User: How can a nanobody grip a site on Lgg-1 where greasy side chains lie among lysines, arginines and a few acids?

Target sequence: MKWVYKEENNFEKRKAEGDKIRRKYPDRIPVIVEKAPKSRLRDLDKKKYLVPSDLTVGQFYFLIRKRIHLRPEDALFFFVNNVIPQTMTTMGQLYQDHHEEDLFLYIAYSDESVYGA

Starting nanobody: EVQLVESGGGLVQPGGSLTLSCAASGFTFSLKTMAWYRQAPGKKRELVAGITSSGRTVYMDSVKGRFTISRDNAKNSVYLQMNSLRAEDTAVYYCATYQRPRDSIVSWDGIKYLWGQGTLVTVSS

Structure prediction before any mutation:
């Protein structure tokens, strides 16, 4: 995945922001959410989000669908480390297992079930 | 009406101790993350310490080991125990919380804070 956030911010800057945000909002999970490069979905207007630790992937799907104006019949898939996370997994569990060294959790979204396709 | 009222500030000598209190009203205190911020003259307001609804704490590096944040949900109060005070700790101290977003996600650039009026701590010989 080619992340716009990483292209715009070197590791030192991302780690400094991650450290600050974890201290300011210790009850929230900092997530970078970007559209997969080849997806035909609408881009989010923002990529930097705080989410509750107990929010499930399924609930996160619903919130993202609303923000990009998806119809009920439109497909949406999330990718964390190129793998589709289970619907009942919480954002806190995803963060624990998959946060990067800059302290962010990176989530890509796509209209296709194969990352990068 | 949401209110945060700080107390306990004053003049103290270097090396001394002081306990700040913050009384909260108008919201469900036990569900909120509470924090202490401070602002020295000419400087930006900065996080000193925070405490979550579950009791997990965070501190800025310069106060670790000297300051202790705590909460008493029965009294709707949050406290900051300040020990080994230094001149650089002189500031107006603010009790704070932030509004939990209704839609469960928010960009951190758009978070709104609720502040108390502040209590002055002066560390001087």
């Amino acid at each position: 995945m080619k992340w716009v956030y990483k292209e715009e911010n070197n590791f030192e800057k991302r780690k400094a922001e991650g450290d600050k945000i974890r201290r300011k909002y210790p009850d929230r999970i900092p997530v970078i959410v970007e559209k997969a490069p080849k997806s035909r979905l609408r881009d989010l207007d923002k990529k930097k989000y705080l989410v509750p630790s107990d929010l499930t992937v399924g609930q996160f799907y619903f919130l993202i669908r609303k923000r990009i104006h998806l119809r009920p019949e439109d497909a949406l898939f999330f990718f964390v480390n190129n793998v589709i996370p289970q619907t009942m997994t919480t954002m806190g569990q995803l963060y624990q297992d998959h946060h990067e060294e800059d302290l962010f959790l990176y989530i890509a979204y796509s209209d296709e079930s194969v990352y990068g396709a | 009406e949401v209110q945060l009222v700080e107390s306990g500030g004053g003049l103290v000598q270097p090396g001394g101790s002081l306990t700040l209190s913050c009384a909260a009203s108008g919201f469900t205190f036990s569900l909120k993350t509470m924090a202490w911020y401070r602002q020295a003259p000419g400087k930006k307001r900065e996080l000193v310490a925070g405490i979550t609804s579950s009791g997990r704490t965070v501190y800025m590096d310069s106060v670790k080991g000297r300051f202790t944040i705590s909460r008493d949900n029965a009294k709707n109060s949050v406290y900051l125990q300040m020990n080994s005070l230094r001149a650089e700790d002189t500031a107006v101290y603010y009790c704070a919380t932030y509004q939990r977003p209704r839609d469960s996600i928010v960009s951190w650039d758009g978070i709104k804070y609720l502040w108390g009026q502040g209590t002055l701590v002066t560390v001087s010989s």

Expert: It has to cover nonpolar surface without stranding charged groups away from water or a partner. All structures and changes in binding here are predictions, not measurements. Numbering runs sequentially along each chain, with no antibody scheme.

At the start, the binder's CDR3 sets I105 and W108 against largely hydrophobic target patches, while V106 between them pairs backbones with target L50. CDR1 and CDR2 meet the target loop containing P26 and D27.

User: True or false: the binder's R56Q/I105V variant binds less tightly than the starting design.

Expert: True, it is predicted to bind far less tightly. Binder R56 in CDR2 hydrogen-bonds to the backbone of target P26, and binder I105 rests against target Y49, V51, F60, L63 and R67. Valine is one carbon shorter and may underfill that patch, but the variant has no reliable pose, and neither mutation can be blamed alone.

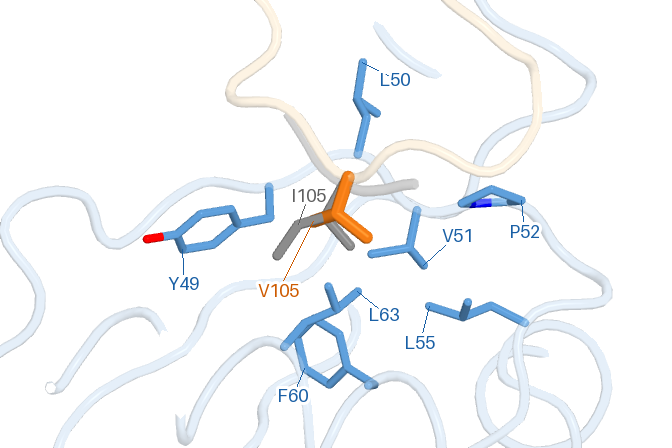
I105V near target Y49, V51, F60 and L63, with the old side chain gray, the new one orange and target residues blue. Dashes in these pictures mark polar contacts in a single prediction; some don't hold up in repeat predictions, and the text doesn't count them.

User: Does Y98L raise, lower or preserve binding?

Expert: It lowers predicted binding sharply. Binder Y98 in CDR3 lies against target Y25 and hydrogen-bonds to target D27. Leucine has neither the ring nor the hydroxyl, which probably explains the loss, although its own placement is uncertain.

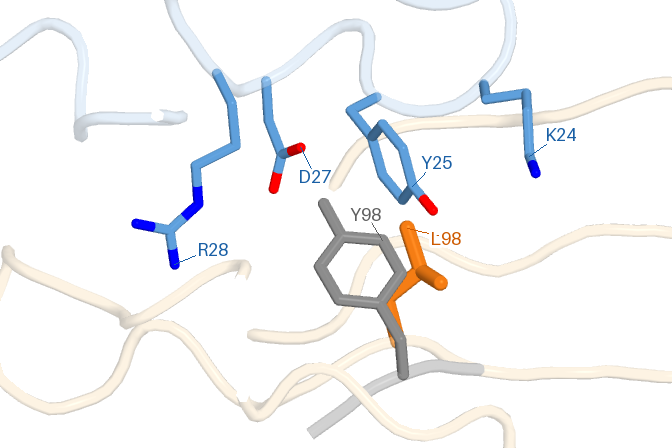
Y98L laid onto the earlier design's pose, beside target K24, Y25, D27 and R28.

User: Does V58Y weaken binding?

Expert: Yes, the computed loss is large. Binder V58 in CDR2 makes a compact nonpolar contact with target P26. Tyrosine may be too bulky there, though no dependable structure emerges to confirm a clash.

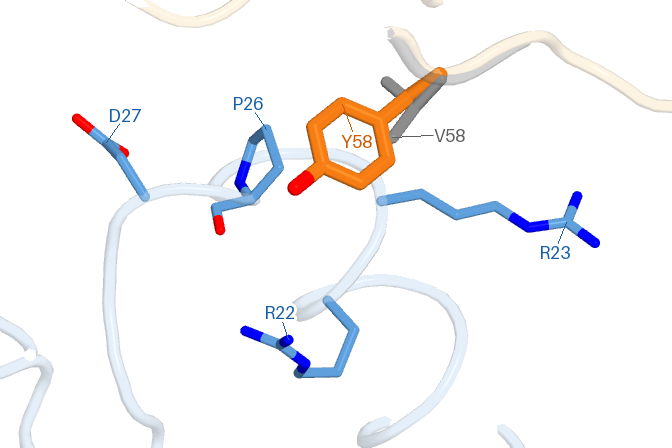
V58Y overlaid on the earlier pose, with target R22, R23, P26 and D27.

User: How does I111L affect the thermodynamic favorability of binding?

Expert: It goes down in the prediction. Binder I111 in CDR3 leans on target Y25. Leucine is the same size but branches farther from the backbone, so shape may matter here. Its new contacts cannot be assigned reliably.

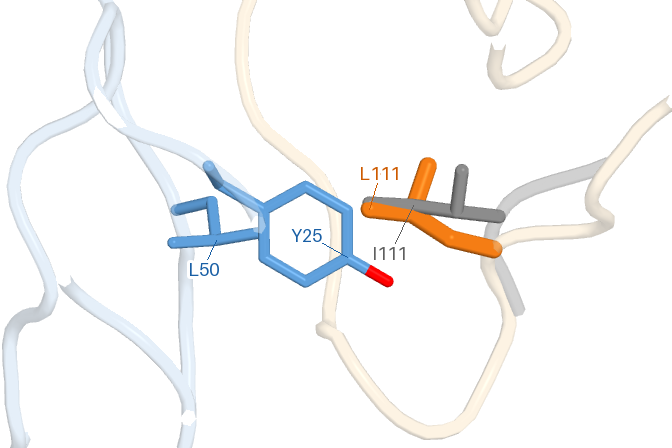
I111L beside target Y25 and L50.

User: Does R56N/S107T reduce how well the binder holds on?

Expert: Yes, the modelled hold is much reduced, with no settled pose. Asparagine may fall short of the target P26 backbone that binder R56 reaches. Binder S107 in CDR3 touches target K46 and hydrogen-bonds to the backbone of target K48, where threonine's extra methyl could crowd the strand. Either mutation could be responsible, and the start remains the best design so far.

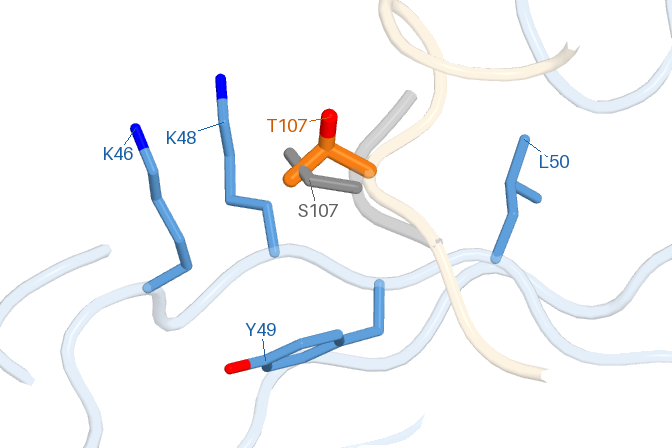
S107T with target K46, K48, Y49 and L50.

User: True or false: G110D/Y113F binds less tightly than the best design so far.

Expert: False; it is predicted to bind far more tightly. In CDR3, binder G110 has no steady partner, whereas D110 forms a salt bridge with target K46. Binder F113 gives up tyrosine's hydrogen bond to target Y25 but keeps the packing and adds contact with target K24. The new charge pair is a plausible cause, though the two effects are not separated. Both mutations carry forward.

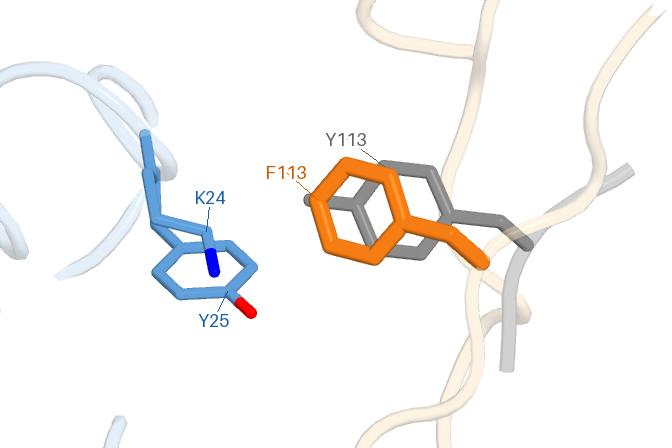
Y113F next to target K24 and Y25.

User: Indicate whether T33V/F113I raises, lowers or preserves binding.

Expert: It greatly lowers expected binding. Binder T33 in CDR1 touches target P26 and hydrogen-bonds to target D27; valine has a similar shape but no hydroxyl. F113I removes the ring lying against target K24 and Y25. Both losses could matter, and the variant's pose is too uncertain to say more.

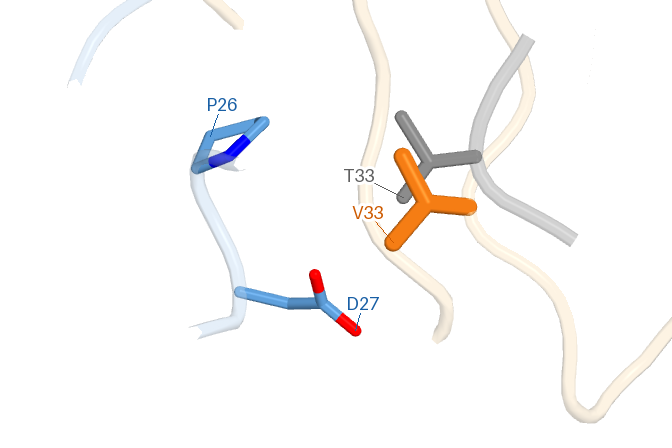
T33V beside target P26 and D27.

User: Does R100I/D103F weaken binding?

Expert: No, it strengthens predicted binding. Binder R100 in CDR3 puts a positive charge near target R28, whereas I100 packs against that residue. Binder D103 has a salt bridge with target R67, while F103 only grazes target L55, Q59 and L63. Nearby contacts shift too: binder I105 gains packing with target Y49 and loses it with R67, and binder S104 and W108 lose target P52 and I32, respectively. Relief of repulsion may outweigh the lost bridge, but neither mutation appears alone. Both are kept.

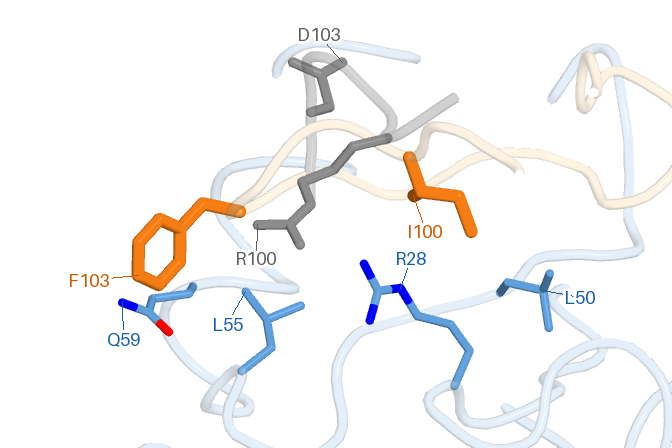
R100I/D103F with the old binder laid onto the new pose, near target R28, L50, L55 and Q59.

User: What does I105W/W108K do to the favorability of binding?

Expert: It goes down steeply, as computed, and no trustworthy pose remains. Binder W108 hydrogen-bonds to target E17 and nestles among target I21, P30, K48, Y49, L50 and F104. Lysine would put a charge into that largely greasy pocket without filling it. Tryptophan at binder position 105 may meanwhile overfill the space by target Y49, V51 and F60. Their separate costs are unknown.

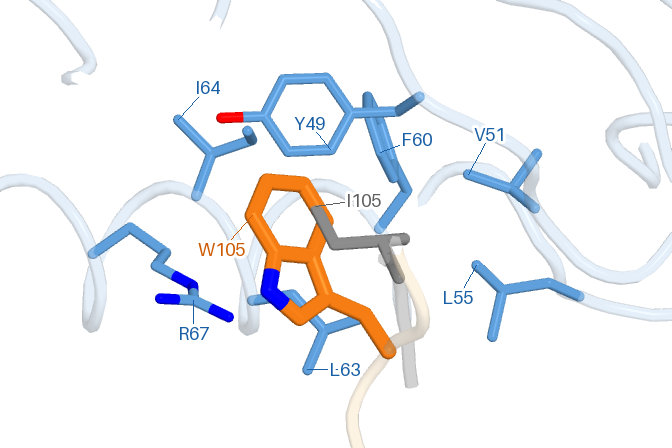
I105W among target Y49, V51, F60, L63 and R67.

User: Does Y98K loosen the binder's hold?

Expert: Yes, the predicted hold is far weaker. Binder Y98 packs against target Y25 and D27 and hydrogen-bonds to the latter. Lysine could in principle pair with that acid, but no clear pose supports this. A flexible charged chain seems a poor substitute for the ring.

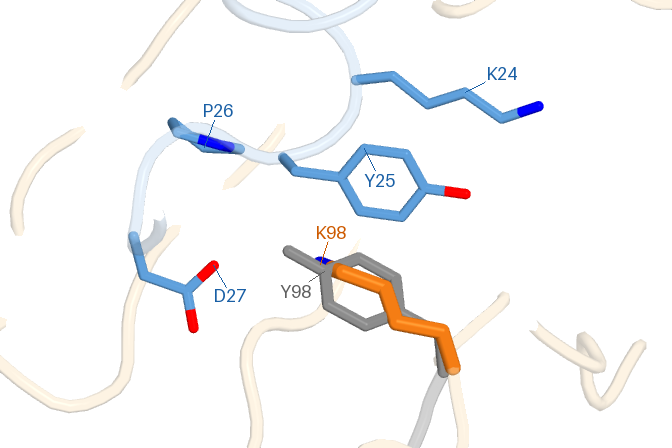
Y98K near target K24, Y25, P26 and D27.

User: True or false: I111F binds less tightly than the best design so far.

Expert: True, and the computed gap is wide. A ring might seem a natural partner for target Y25, which binder I111 touches, yet the variant cannot be placed with confidence. Together with I111L, this suggests that isoleucine's shape matters beyond its hydrophobicity.

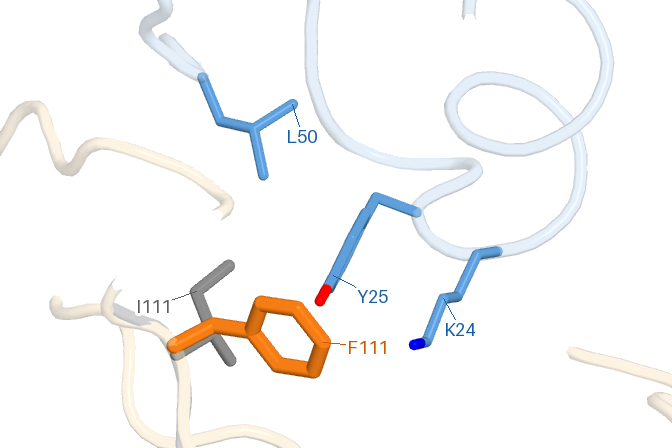
I111F with target K24, Y25 and L50.

User: Does Q99L raise, lower or preserve binding?

Expert: It raises predicted binding. Neither glutamine nor leucine at this CDR3 position steadily touches the target, so direct contacts do not explain the gain. Elsewhere, binder R102 and S104 gain backbone hydrogen bonds to target R28, and binder T52 gains contact with target D27. Leucine may favor a loop shape that fits better. Q99L joins the best design so far.

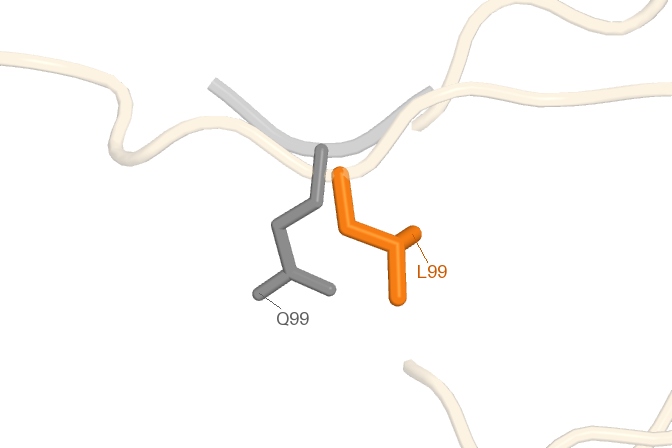
Q99L, with no target residue close enough to be drawn.

User: With L99 in the binder, does Y98L weaken binding?

Expert: Yes, the modelled loss is again large. Binder L98 still touches target Y25 but loses tyrosine's packing and hydrogen bond with target D27. Binder T33, L47 and T52 also lose contacts with target P26, R23 and D27, respectively, although binder I111 gains target L50. Tyrosine apparently helps seat this whole stretch.

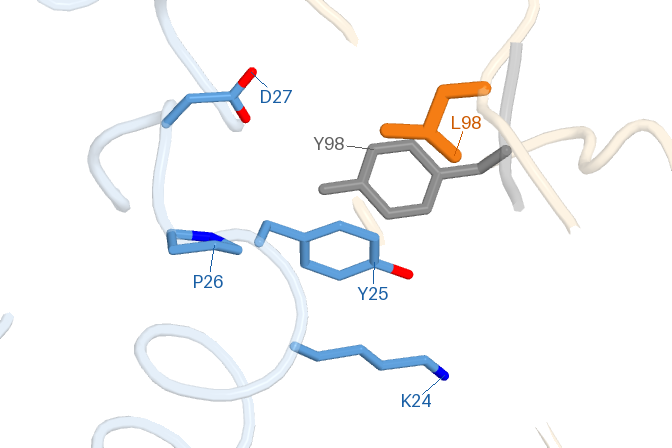
Y98L beside target K24, Y25, P26 and D27.

User: How is the favorability of binding affected by Y98R/F113V?

Expert: It is predicted to fall a long way. Binder R98 keeps contact with target Y25 but hydrogen-bonds to the target's K24 backbone instead of D27. Binder V113 has no steady contact, where phenylalanine meets target K24 and Y25. The salt bridge from binder D61 to target R23 also disappears, as does packing between binder I100 and target R28. Both mutations may contribute.

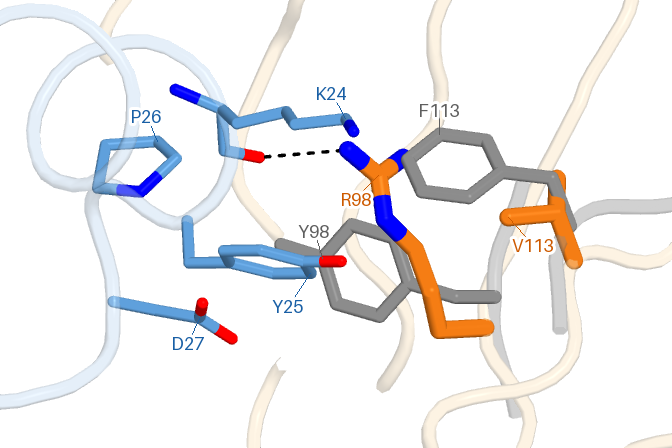
Y98R/F113V with target K24, Y25, P26 and D27.

User: Does T52Y reduce the hold on the target?

Expert: Yes, the expected hold is greatly reduced. Like threonine, binder Y52 in CDR2 touches target P26 and D27, and it adds a hydrogen bond to that proline's backbone. Binder F103 also gains target Q59. However, binder T33 and Y98 lose packing against the target loop, and binder D61 loses its salt bridge. The larger ring may win its bond by displacing other contacts.

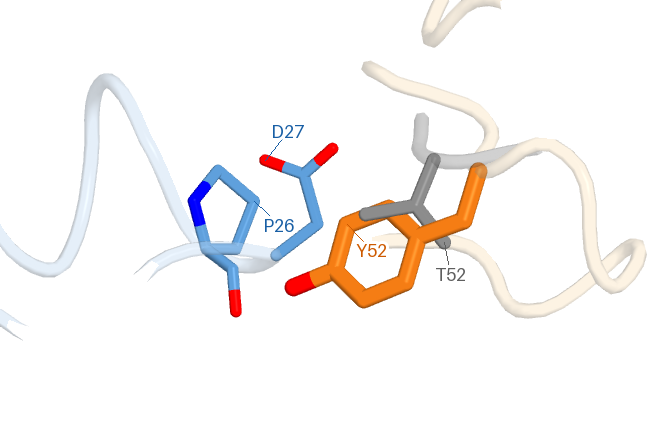
T52Y next to target P26 and D27.

User: True or false: R102K binds less tightly than the best design so far.

Expert: False; predicted binding is roughly equal. Binder K102 in CDR3 keeps the backbone hydrogen bond to target R28 but lacks arginine's salt bridge with target D54, suggesting that this bridge adds little. The mutation is not carried forward.

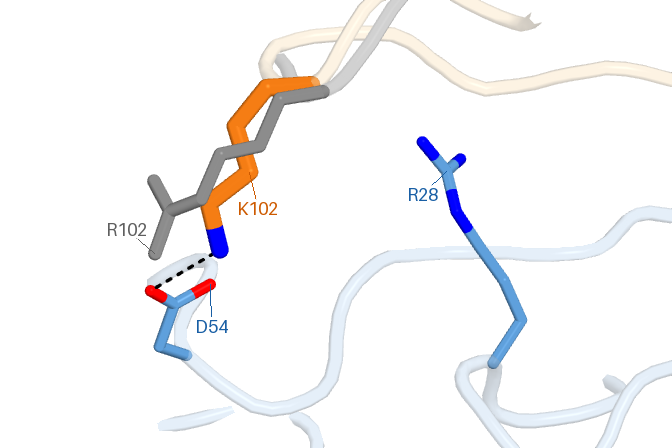
R102K near target R28 and D54.

User: Indicate whether I105Q raises, lowers or preserves binding.

Expert: It lowers computed binding severely, leaving the pose unresolved. Binder I105 sits against target Y49, V51, F60, L63 and R67. Glutamine's amide would probably shed water there without finding enough hydrogen-bond partners. This single mutation shows the position is sensitive in its own right.

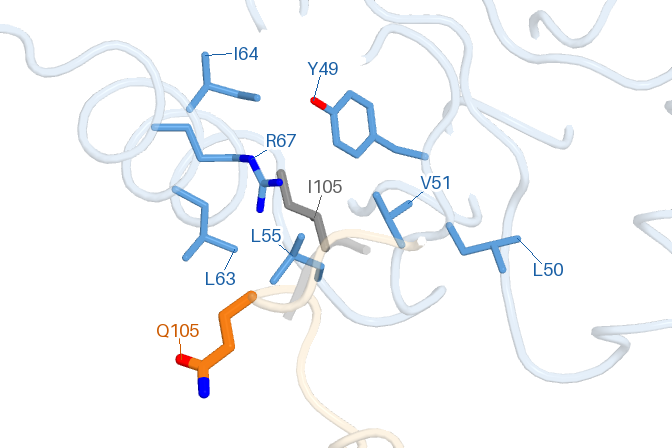
I105Q laid onto the earlier pose, among target Y49, V51, L63 and R67.

User: Does F103L/F113R weaken binding?

Expert: No, modelled binding looks about the same. Binder F103 rests on target L55, while L103 only brushes target P52 and L55. Binder R113 trades phenylalanine's packing for a hydrogen bond to target Y25 and brings a like charge near target K24. Gains and losses may cancel, and neither mutation is kept.

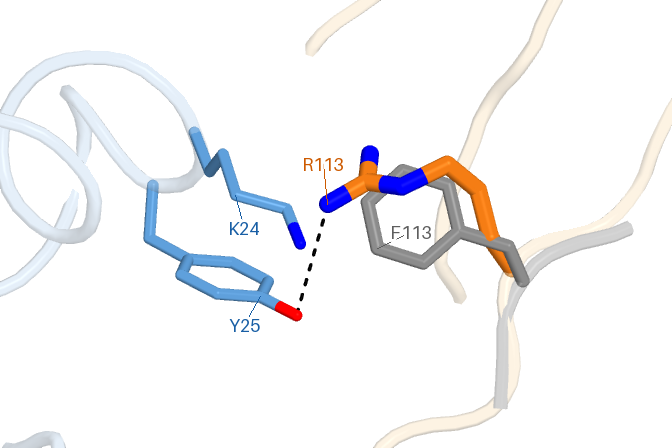
F113R beside target K24 and Y25.

User: Which design is best overall, and what does this target want?

Expert: The best carries Q99L/R100I/D103F/G110D/Y113F and is predicted to bind far more tightly than the start, with a confidently modelled interface.

Its sequence: EVQLVESGGGLVQPGGSLTLSCAASGFTFSLKTMAWYRQAPGKKRELVAGITSSGRTVYMDSVKGRFTISRDNAKNSVYLQMNSLRAEDTAVYYCATYLIPRFSIVSWDDIKFLWGQGTLVTVSS

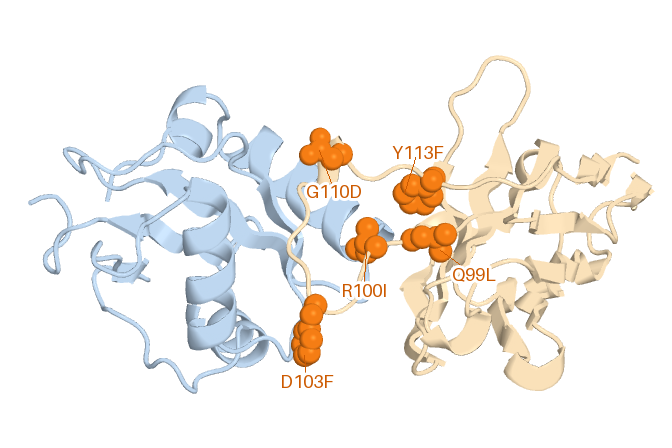
The whole final complex, with the target pale blue, the binder pale orange and side chains that differ from the start as orange spheres.

The predictions favor two hydrophobic anchors in the binder's CDR3: isoleucine at 105, against target Y49, V51 and F60, and tryptophan at 108, among target I21, P30 and L50. The case for tryptophan rests on its contacts and a double mutation. Between them, binder V106 pairs with the target strand.

At the target's Y25 to D27 loop, they favor the ring and hydroxyl of binder Y98, isoleucine at binder 111, and compact side chains at binder 52 and 58. Around the rim, they favor an acid at binder 110 facing target K46 and a nonpolar residue at binder 100 beside target R28, though each arrives with a second mutation. Binder L99 appears to help indirectly, and binder positions 102, 103 and 113 allow some variation.

They disfavor polar groups at the anchors, extra bulk against target P26, and replacing binder Y98 with an aliphatic or basic residue. Even an isomer swap can cost predicted affinity beside target Y25.